# Fitting a Minibinder to a Bacterial RNA Helicase

A surface that mixes oily and charged groups poses a chemical problem: a binder must cover the nonpolar side chains without leaving nearby charges cut off from both water and partners. The site considered here, on an RNA helicase from the Bacillus cereus group, is such a surface, with aromatic and branched residues scattered among acids and lysines.

The target sequence, which may be a single domain of the helicase: MNNLNLKYFIRENDQYKEFKEYNSSFIGEDGVYARQLCQYLIIGGNRYKLIWNEMIDGEDVVILENEGKSTFFEDEKVNIFEDKNILEFRPYNHKKADNMPLATYIWLSGQNEVIRYLLKNAVEIEGLGQRNVHSFEINEDRKAYVIYFEPTDEDIMHFGLN

The starting design, an 83-residue minibinder: GLLGLSDEQIVEEVRFFGPYAVRILISLYINKEELFERVIEKAESEGFDFDEIDLDYLDFVPEEFEERKEELKEIIEKARRRQ

Backbone model:
């Protein structure tokens, strides 16, 4: 088992401020990897975009840019468990970022199983079939991973994405 | 998870998450009640503002834990009054 350290920095006006640090003893080795496969991070009620990551002095460094307040959805899941992970599936809405309802969700026992999804350009979604991935998100406020999938025309009508 | 952290580190997570700290607290209360009690006591001694916690966020915790959610609400309300 590797002892990994993950550091988040926020870039603002070409200045870098250390923001948060996690060790693999807390989030797991696979948790360090999974977070870096996500394009977005929700933490402290704000949405951040991962713009860069690198290894420096044996540590994993992630550079974030603040995109503003995160959106709350009525159907969010909050993970209160230490031994399993939530993966939500939501249709990406190019027009209304506050209208991306929960299509379904699954529980995964290991973050390696989450990574299997995060490595894919297209995933199988129970009840829907295969969908192309738009983006991945880790939400630290509720300890959930989210896959935003590209909706079909049928999804747009079904989920009311107009 | 949280078990990989010291009591002090858990309180730091609680302080960091502010309104969303209720997720941490309900998880501890349900899964590790003795650790929860130590964390609450330590947070109080360090001046954590329990008014910052958004108790409405408990609505997203599964209803099978309704009794534990109500118990946590009472614990937090008592901590608020002690401040």
């Amino acid at each position: 088992m590797n002892n990994l350290n993950l550091k988040y920095f926020i870039r603002e006006n070409d200045q870098y401020k250390e923001f948060k640090e996690y060790n693999s003893s807390f989030i797991g080795e696979d948790g360090v990897y999974a977070r870096q496969l996500c394009q977005y991070l929700i933490i402290g009620g704000n949405r951040y975009k991962l713009i860069w990551n690198e290894m420096i002095d044996g540590e994993d460094v992630v550079i974030l840019e603040n995109e503003g307040k995160s959106t709350f959805f009525e159907d969010e899941k909050v993970n209160i468990f230490e031994d399993k992970n939530i993966l939500e599936f939501r249709p990406y809405n190019h027009k209304k970022a506050d209208n991306m309802p929960l299509a379904t969700y699954i529980w995964l026992s290991g973050q390696n199983e989450v990574i299997r999804y995060l490595l894919k350009n297209a995933v199988e979604i129970e009840g829907l079939g295969q969908r192309n991935v738009h983006s991945f998100e880790i939400n630290e406020d509720r300890k959930a991973y989210v896959i935003y999938f590209e909706p079909t025309d049928e999804d747009i009508m079904h989920f009311g994405l107009n | 998870g949280l078990l990989g952290l010291s009591d002090e580190q858990i309180v730091e997570e609680v302080r960091f998450f502010g309104p969303y700290a209720v997720r941490i607290l309900i998880s501890l209360y349900i899964n590790k009640e003795e650790l929860f009690e130590r964390v609450i006591e330590k947070a109080e001694s360090e001046g954590f503002d329990f008014d910052e916690i958004d108790l409405d966020y408990l609505d997203f915790v599964p209803e099978e834990f309704e009794e534990r959610k109500e118990e946590l609400k009472e614990i937090i309300e008592k901590a608020r009054r002690r401040q």

All structures and binding effects below are computed, and only experiment could confirm them. Each round edits the working design, meaning the best design so far, and is judged against it.

## Round 1: F16I

Binder Phe16, in helix 1, rests against target Phe19, Lys20 and Ile43. The prediction for F16I is strongly affinity-reducing, and the working design stays as it is.

The variant has no reliable binding pose. Isoleucine is also nonpolar, so this spot probably calls for the reach or flat shape of the ring as well as its oiliness.

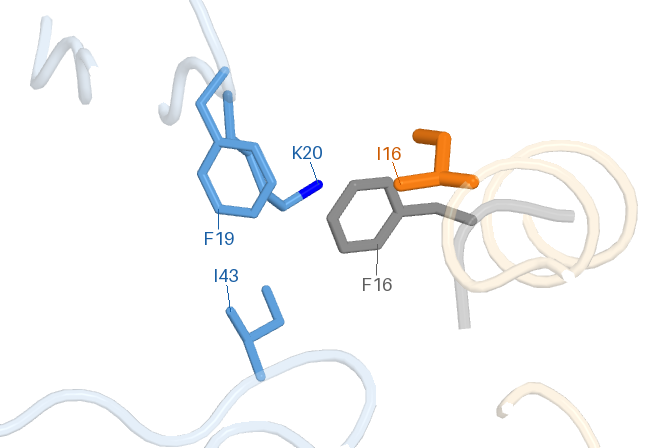
F16I beside target Phe19, Lys20 and Ile43, with the old side chain in gray, the new one in orange and target residues in blue. Dashes in these pictures mark polar contacts in a single prediction; the text follows the consensus of the predictions, so the two can differ.

## Round 2: L5D

Leu5, in the binder's opening loop, lies against target Phe26. Under L5D, predicted affinity goes down sharply, and leucine stays.

No convincing complex emerges. A likely reason is that aspartate gives up a nonpolar contact and puts a strongly hydrated charge beside an aromatic ring.

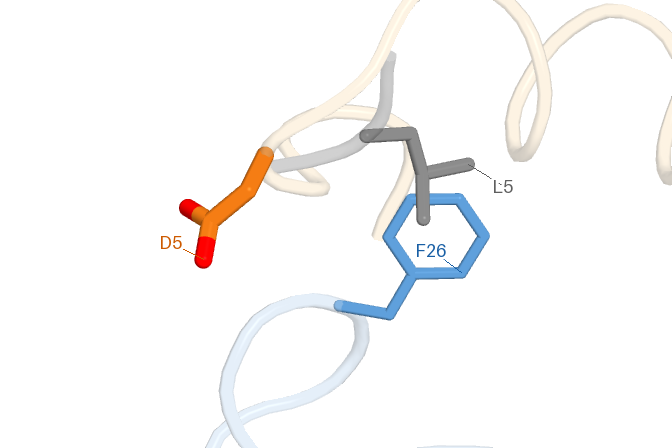
L5D beside target Phe26.

## Round 3: F60Y

Binder Phe60, in helix 4, touches target Glu74 and Val78. For F60Y, the predicted call is little change in binding, and the edit is not kept.

Tyr60 leans on target Phe72 instead, while binder Val61 replaces binder Tyr57 against target Val78. These exchanges appear roughly to cancel.

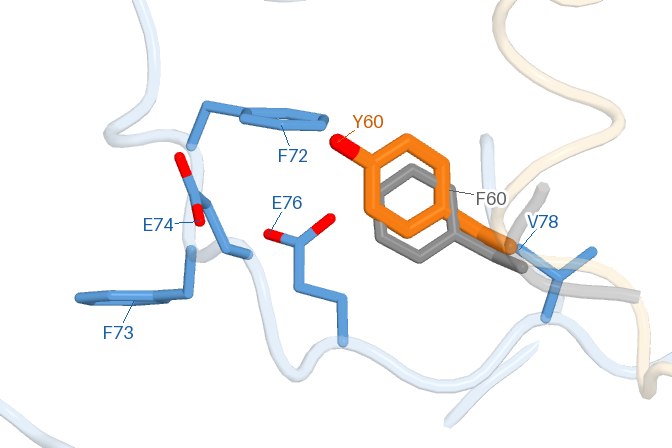
F60Y with target Phe72, Glu74, Glu76 and Val78.

## Round 4: L5F and Y57Q

L5F enlarges the loop residue that meets target Phe26, and Y57Q removes a helix 4 ring that meets target Val78. The pair is computed to be strongly affinity-reducing, and both edits are dropped.

The binder can no longer be placed with confidence. Crowding at position 5, loss of the ring at position 57, or both could be responsible.

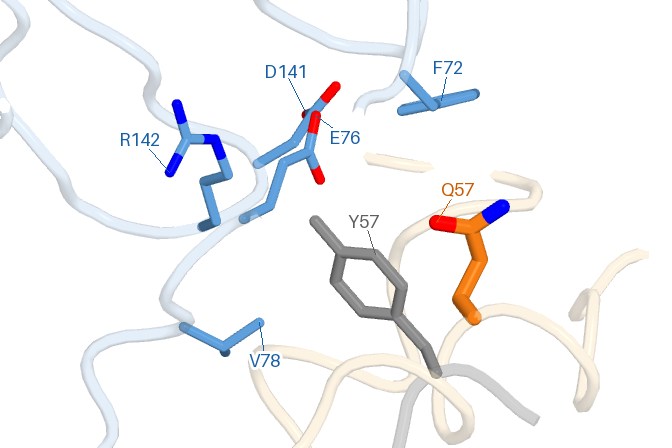
Y57Q with target Phe72, Glu76, Val78, Asp141 and Arg142.

## Round 5: F60R

F60R puts a long, positive side chain where binder Phe60 meets target Glu74 and Val78. Under this edit, modelled affinity goes up, and Arg60 enters the working design.

Arginine retains both contacts and also reaches target Phe72. Its carbon chain can pack much as a ring does, while its charge probably suits the nearby target acids, Glu74 and Glu76. Neither phenylalanine nor tyrosine offers that combination.

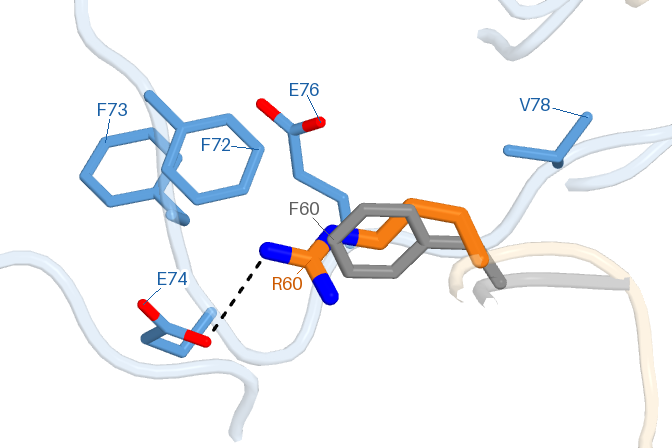
F60R with target Phe72, Glu74, Glu76 and Val78.

## Round 6: E13D and R60F

E13D shortens a helix 1 residue that forms a salt bridge with target Lys20 and touches target Phe26. R60F removes the arginine lying against target Phe72, Glu74 and Val78. The predicted call is much weaker binding, and neither edit is kept.

No dependable pose is found. Undoing the previous gain presumably costs something, but this variant is also simply the starting design with E13D. That casts suspicion on aspartate, which has less reach than glutamate and is less favorable in a helix.

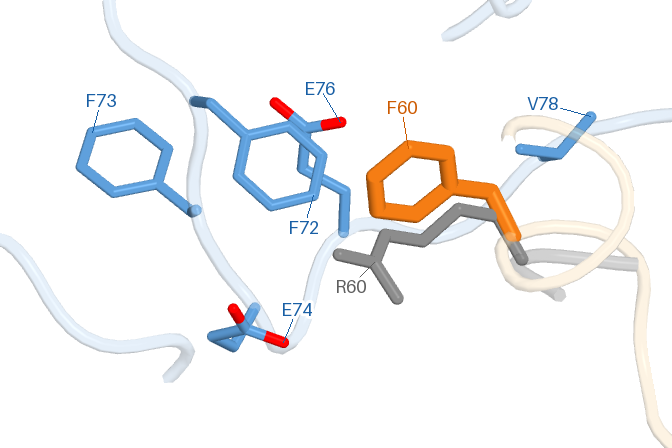
R60F, with the variant laid onto the earlier design's pose, near target Phe72, Glu74, Glu76 and Val78.

## Round 7: R23I

Binder Arg23, in helix 2, lies along target Val78, Arg142 and Lys143 and hydrogen-bonds to the backbone of target Asn79. Its charge sits close to the like charge of Lys143. The prediction for R23I is affinity-reducing, so arginine stays.

Ile23 touches only target Val78. Any relief from repulsion seems too small to repay the lost packing and hydrogen bond.

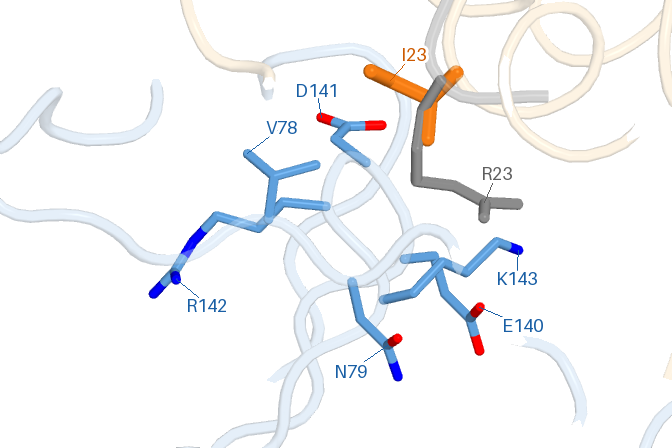
R23I with target Val78, Asn79, Arg142 and Lys143.

## Round 8: R23E

R23E reverses the charge of the same binder arginine, which contacts target Val78, Asn79, Arg142 and Lys143. Under this edit, expected affinity falls steeply, and the working design is unchanged.

The variant settles into no trustworthy pose, so contacts cannot explain the loss. An acid might suit target Lys143, but target Glu140 and Asp141 are also nearby and may repel it.

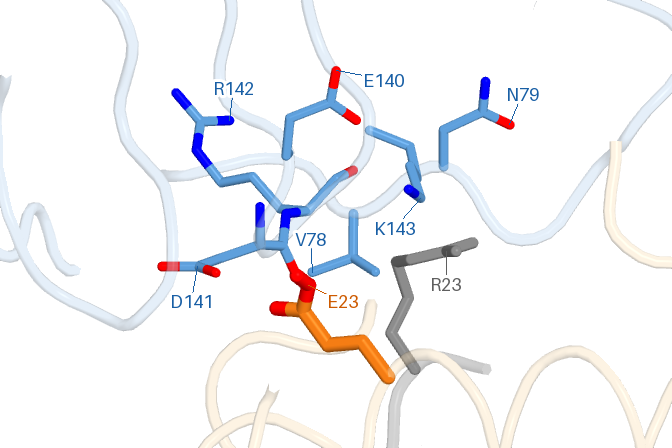
R23E with target Val78, Glu140, Asp141 and Lys143.

## Round 9: F17R

Binder Phe17, in helix 1, sits against target Ile43 and Glu140. For F17R, the predicted call is enhanced binding, and the edit is carried forward.

Arg17 preserves that packing and adds hydrogen bonds to target Tyr22 and the backbone of target Glu140. Binder Glu13 shifts from target Phe26 to Tyr22, and the backbone of binder Gly4 bonds to target Ser25. Arginine probably suits this mixed patch because it supplies both a nonpolar stem and a polar tip.

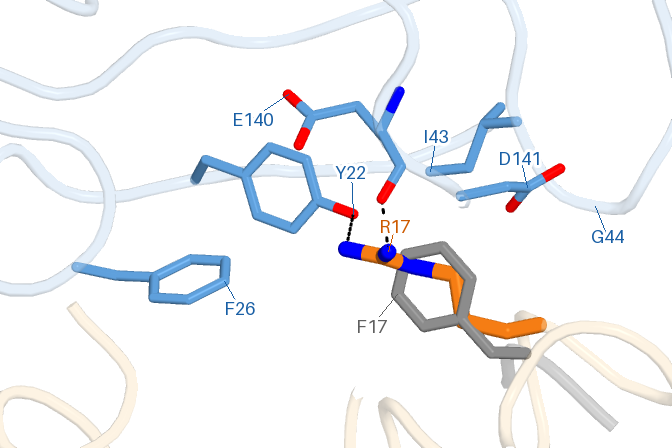
F17R with target Tyr22, Ile43, Glu140 and Asp141.

## Round 10: R23E

R23E is now made with Arg17 in place. Here binder Arg23 still contacts target Val78, Asn79, Arg142 and Lys143, and also forms a salt bridge with target Glu82. The edit is computed to be affinity-reducing and is set aside.

Glu23 forms a salt bridge with target Lys143 and touches target Val78 and Asp141. However, binder Ser27 loses its hydrogen bonds to target Ile80 and Glu82, and binder Leu2 no longer rests on Glu82. The new charge pair apparently fails to compensate for the disturbed network around it.

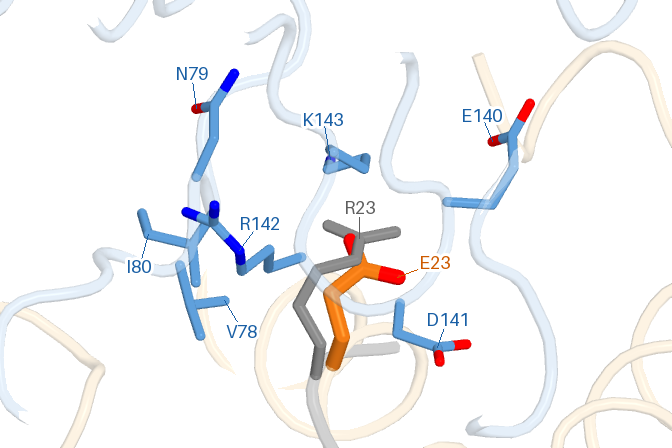
R23E with target Val78, Ile80, Asp141 and Lys143.

## Round 11: G1S and F65Y

Both edits fall in binder loops. Gly1 makes a backbone-to-backbone hydrogen bond with target Phe26, and Phe65 covers target Ile80. Under G1S and F65Y together, predicted affinity goes up, and both join the working design.

Ser1 and Tyr65 make the same contacts as their predecessors, while binder Tyr20 loses a contact with target Phe72. The contacts do not explain the gain, and this round cannot assign it to either edit.

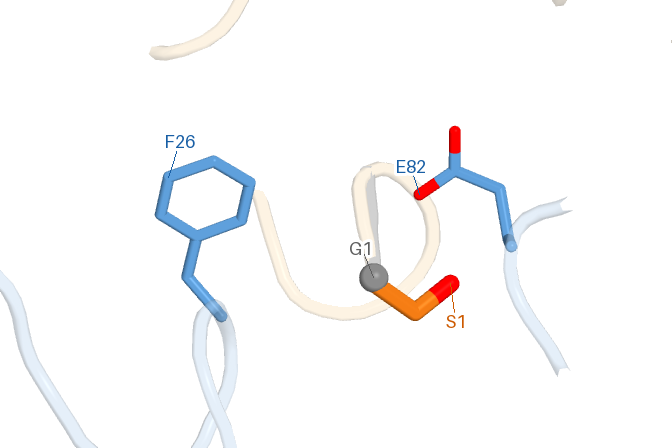
G1S beside target Phe26 and Glu82.

## Round 12: G4D

Gly4, in the binder's opening loop, hydrogen-bonds through its backbone to target Ser25. For G4D, the predicted call is reduced binding, and glycine is retained.

Asp4 only grazes target Ser25, which now bonds to the backbone of binder Ser1. Glycine may permit a loop shape that aspartate adopts less easily.

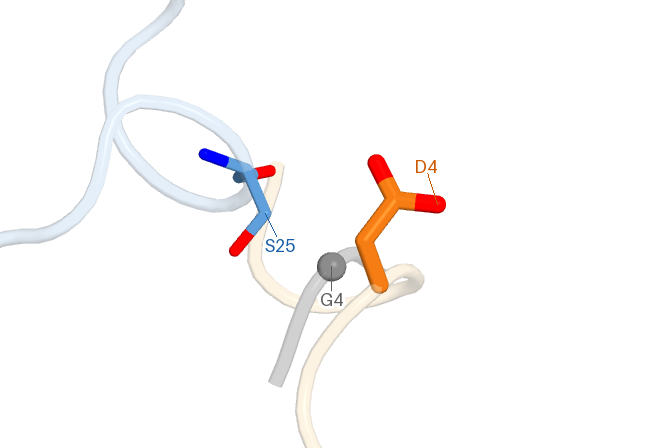
G4D beside target Ser25.

## Round 13: D51S

Binder Asp51 lies in a loop and has no lasting contact with the target. The prediction for D51S is about affinity-neutral, and the edit is not adopted.

Ser51 also stays clear of the target. Elsewhere, binder Tyr20 and Tyr57 replace Arg60 against target Phe72, and binder Arg17 loses a salt bridge to target Glu140. Modelled contacts can evidently shift with little net effect.

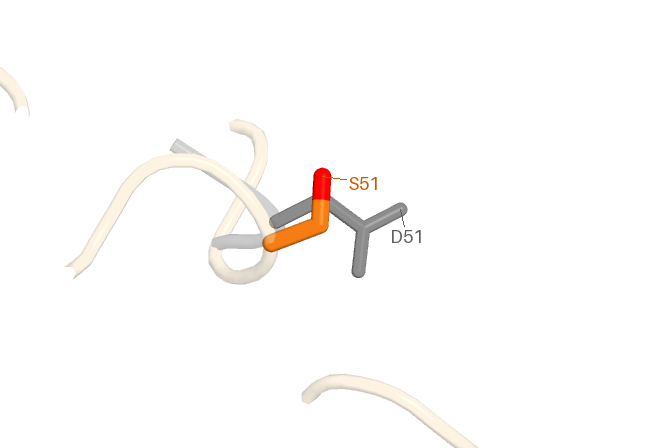
D51S, with no target residue close enough to be drawn.

## Round 14: F16Q

F16Q places a polar amide where the binder's ring meets target Phe19, Lys20 and Ile43. Under this edit, computed affinity drops sharply, and Phe16 stays.

Gln16 touches and hydrogen-bonds to target Lys20 but leaves Phe19 and Ile43. Binder Glu13 and Arg17 also lose their bonds to target Tyr22. Together with F16I, this suggests that the ring is an anchor that neither a branched nor a polar side chain readily replaces.

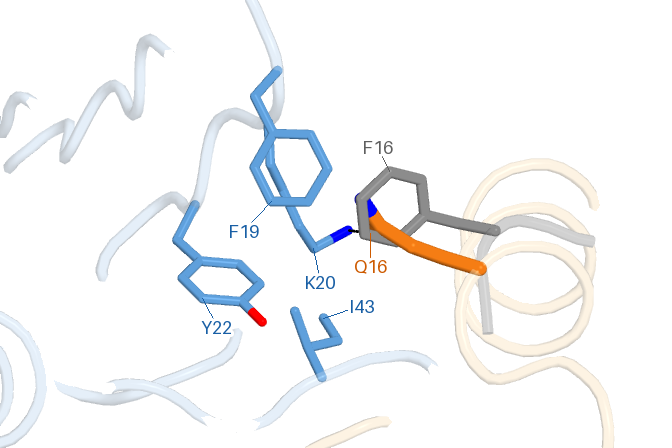
F16Q with target Phe19, Lys20, Tyr22 and Ile43.

## Round 15: R23M and Y57L

Binder Arg23 now lies against target Val78, Asp141, Arg142 and Lys143, bonds to the Asn79 backbone and pairs with Glu82. Binder Tyr57 merely brushes target Glu76, Asp141 and Arg142. For R23M with Y57L, the predicted call is enhanced binding, and both edits are carried forward.

Met23 touches only target Val78, and Leu57 has no persistent partner. Binder Ser1 gains a hydrogen bond to target Glu82, as does binder Ser27 to target Lys143. Meanwhile, binder Gly4 and Arg17 lose their bonds to target Ser25 and Tyr22, respectively.

Flexible, uncharged methionine may fit beside target Lys143 better than branched isoleucine or charged arginine and glutamate. Leucine might instead help by stabilizing helix 4, and the two contributions cannot be separated.

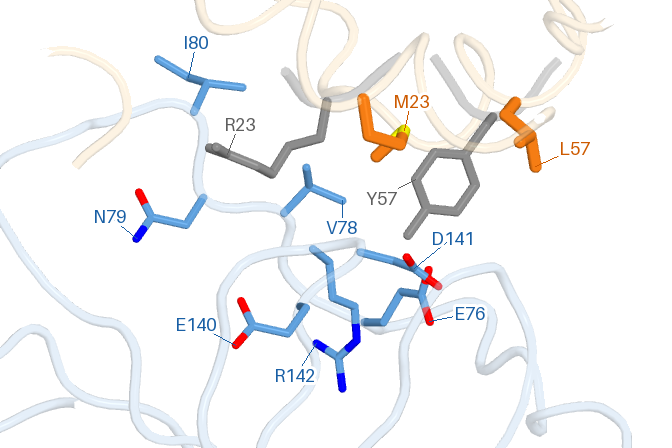
R23M and Y57L with target Glu76, Val78, Asn79, Asp141 and Arg142.

## Round 16: Y65F

Y65F removes the hydroxyl from the binder ring that covers target Ile80. The edit is computed to be roughly affinity-neutral, so Tyr65 remains.

Phe65 makes the same contact, and the hydroxyl appears dispensable. This hints that G1S supplied the gain in round 11, although the design has changed since then.

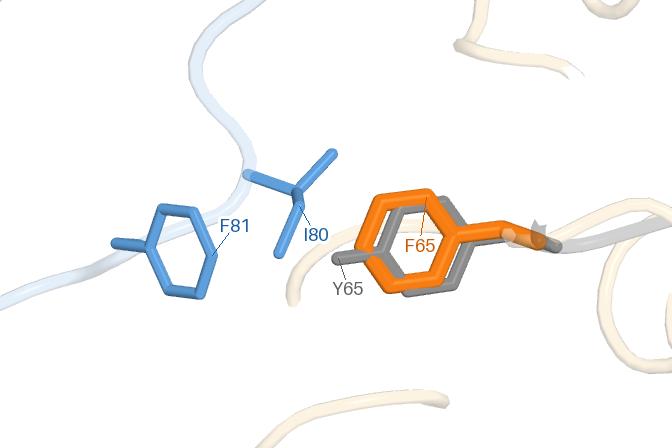
Y65F beside target Ile80 and Phe81.

## Round 17: Y20R and R60K

Binder Tyr20, in helix 2, lies over target Gly44, Gly45 and Asp141. Binder Arg60 touches target Phe72 and forms a salt bridge with target Glu76. Under Y20R and R60K, predicted affinity goes far down, and both edits are discarded.

Arg20 pairs with target Asp141 but leaves the glycines. Lys60 touches target Phe72, Glu76 and Val78 and bonds to the backbone of Phe73 and Glu74, without the salt bridge. Binder Ser27 also loses its bonds to target Glu82 and Lys143. Removing a flat ring from the glycine backbone is a plausible cost, but either edit could be responsible.

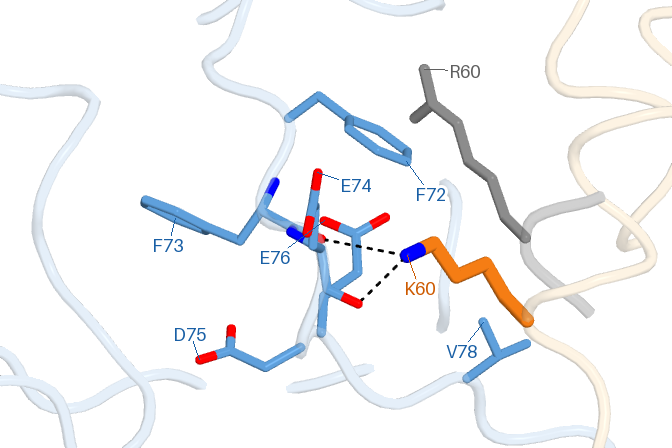
R60K with target Phe72, Phe73, Glu74, Glu76 and Val78.

## Round 18: R17V and Y20S

Binder Arg17 touches target Ile43 and bonds to the Glu140 backbone, while binder Tyr20 covers target Gly44, Gly45 and Asp141. For R17V with Y20S, the predicted call is greatly reduced binding, and the working design stands.

No well-defined complex results. Shrinking two neighboring side chains probably hollows out the interface, though the share due to each is unknown.

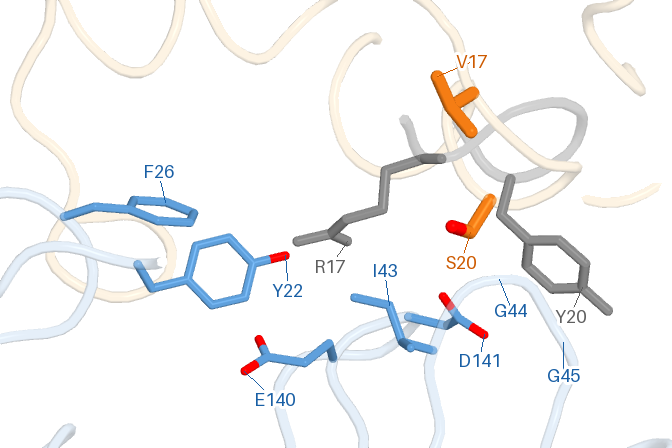
R17V and Y20S, with the variant laid onto the earlier design's pose, near target Ile43, Gly44, Gly45, Glu140 and Asp141.

## What this target wants from a binder

The best design overall comes from round 15 and carries G1S, F17R, R23M, Y57L, F60R and F65Y. It is predicted to bind far better than the start, with a confidently modelled interface.

Its sequence: SLLGLSDEQIVEEVRFRGPYAVMILISLYINKEELFERVIEKAESEGFDFDEIDLDLLDRVPEEYEERKEELKEIIEKARRRQ

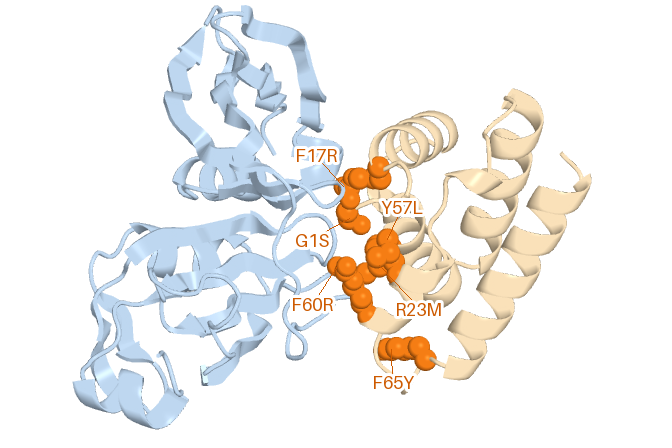
The whole final complex, with the target in pale blue, the binder in pale orange and side chains that differ from the start as orange spheres.

The predictions favor nonpolar anchors. Binder Phe16 has the clearest support, as an aromatic ring against target Phe19, Lys20 and Ile43. Binder Leu2 and Leu5 cover target Phe26, and either phenylalanine or tyrosine at binder position 65 covers target Ile80. Binder Tyr20 over target Gly44 and Gly45 also looks valuable, though it is never edited alone.

Where nonpolar patches border acids, the predictions favor arginine, at binder position 17 near target Ile43 and Glu140 and at position 60 near target Phe72 and Glu76. The favored design also keeps binder Glu13 reaching target Lys20 and Tyr22, binder Ser27 and Asn31 bonding to the target Ile80 backbone, and binder Ser1 bonding to target Phe26 and Glu82. Methionine at binder position 23 is supported only in combination with Leu57.

The predictions argue against removing the ring at binder position 16, placing acids at positions 4, 5 or 23, using isoleucine at 23, shrinking 17 and 20 together, and probably shortening Glu13. They tend to favor new polar contacts when the existing nonpolar packing is preserved.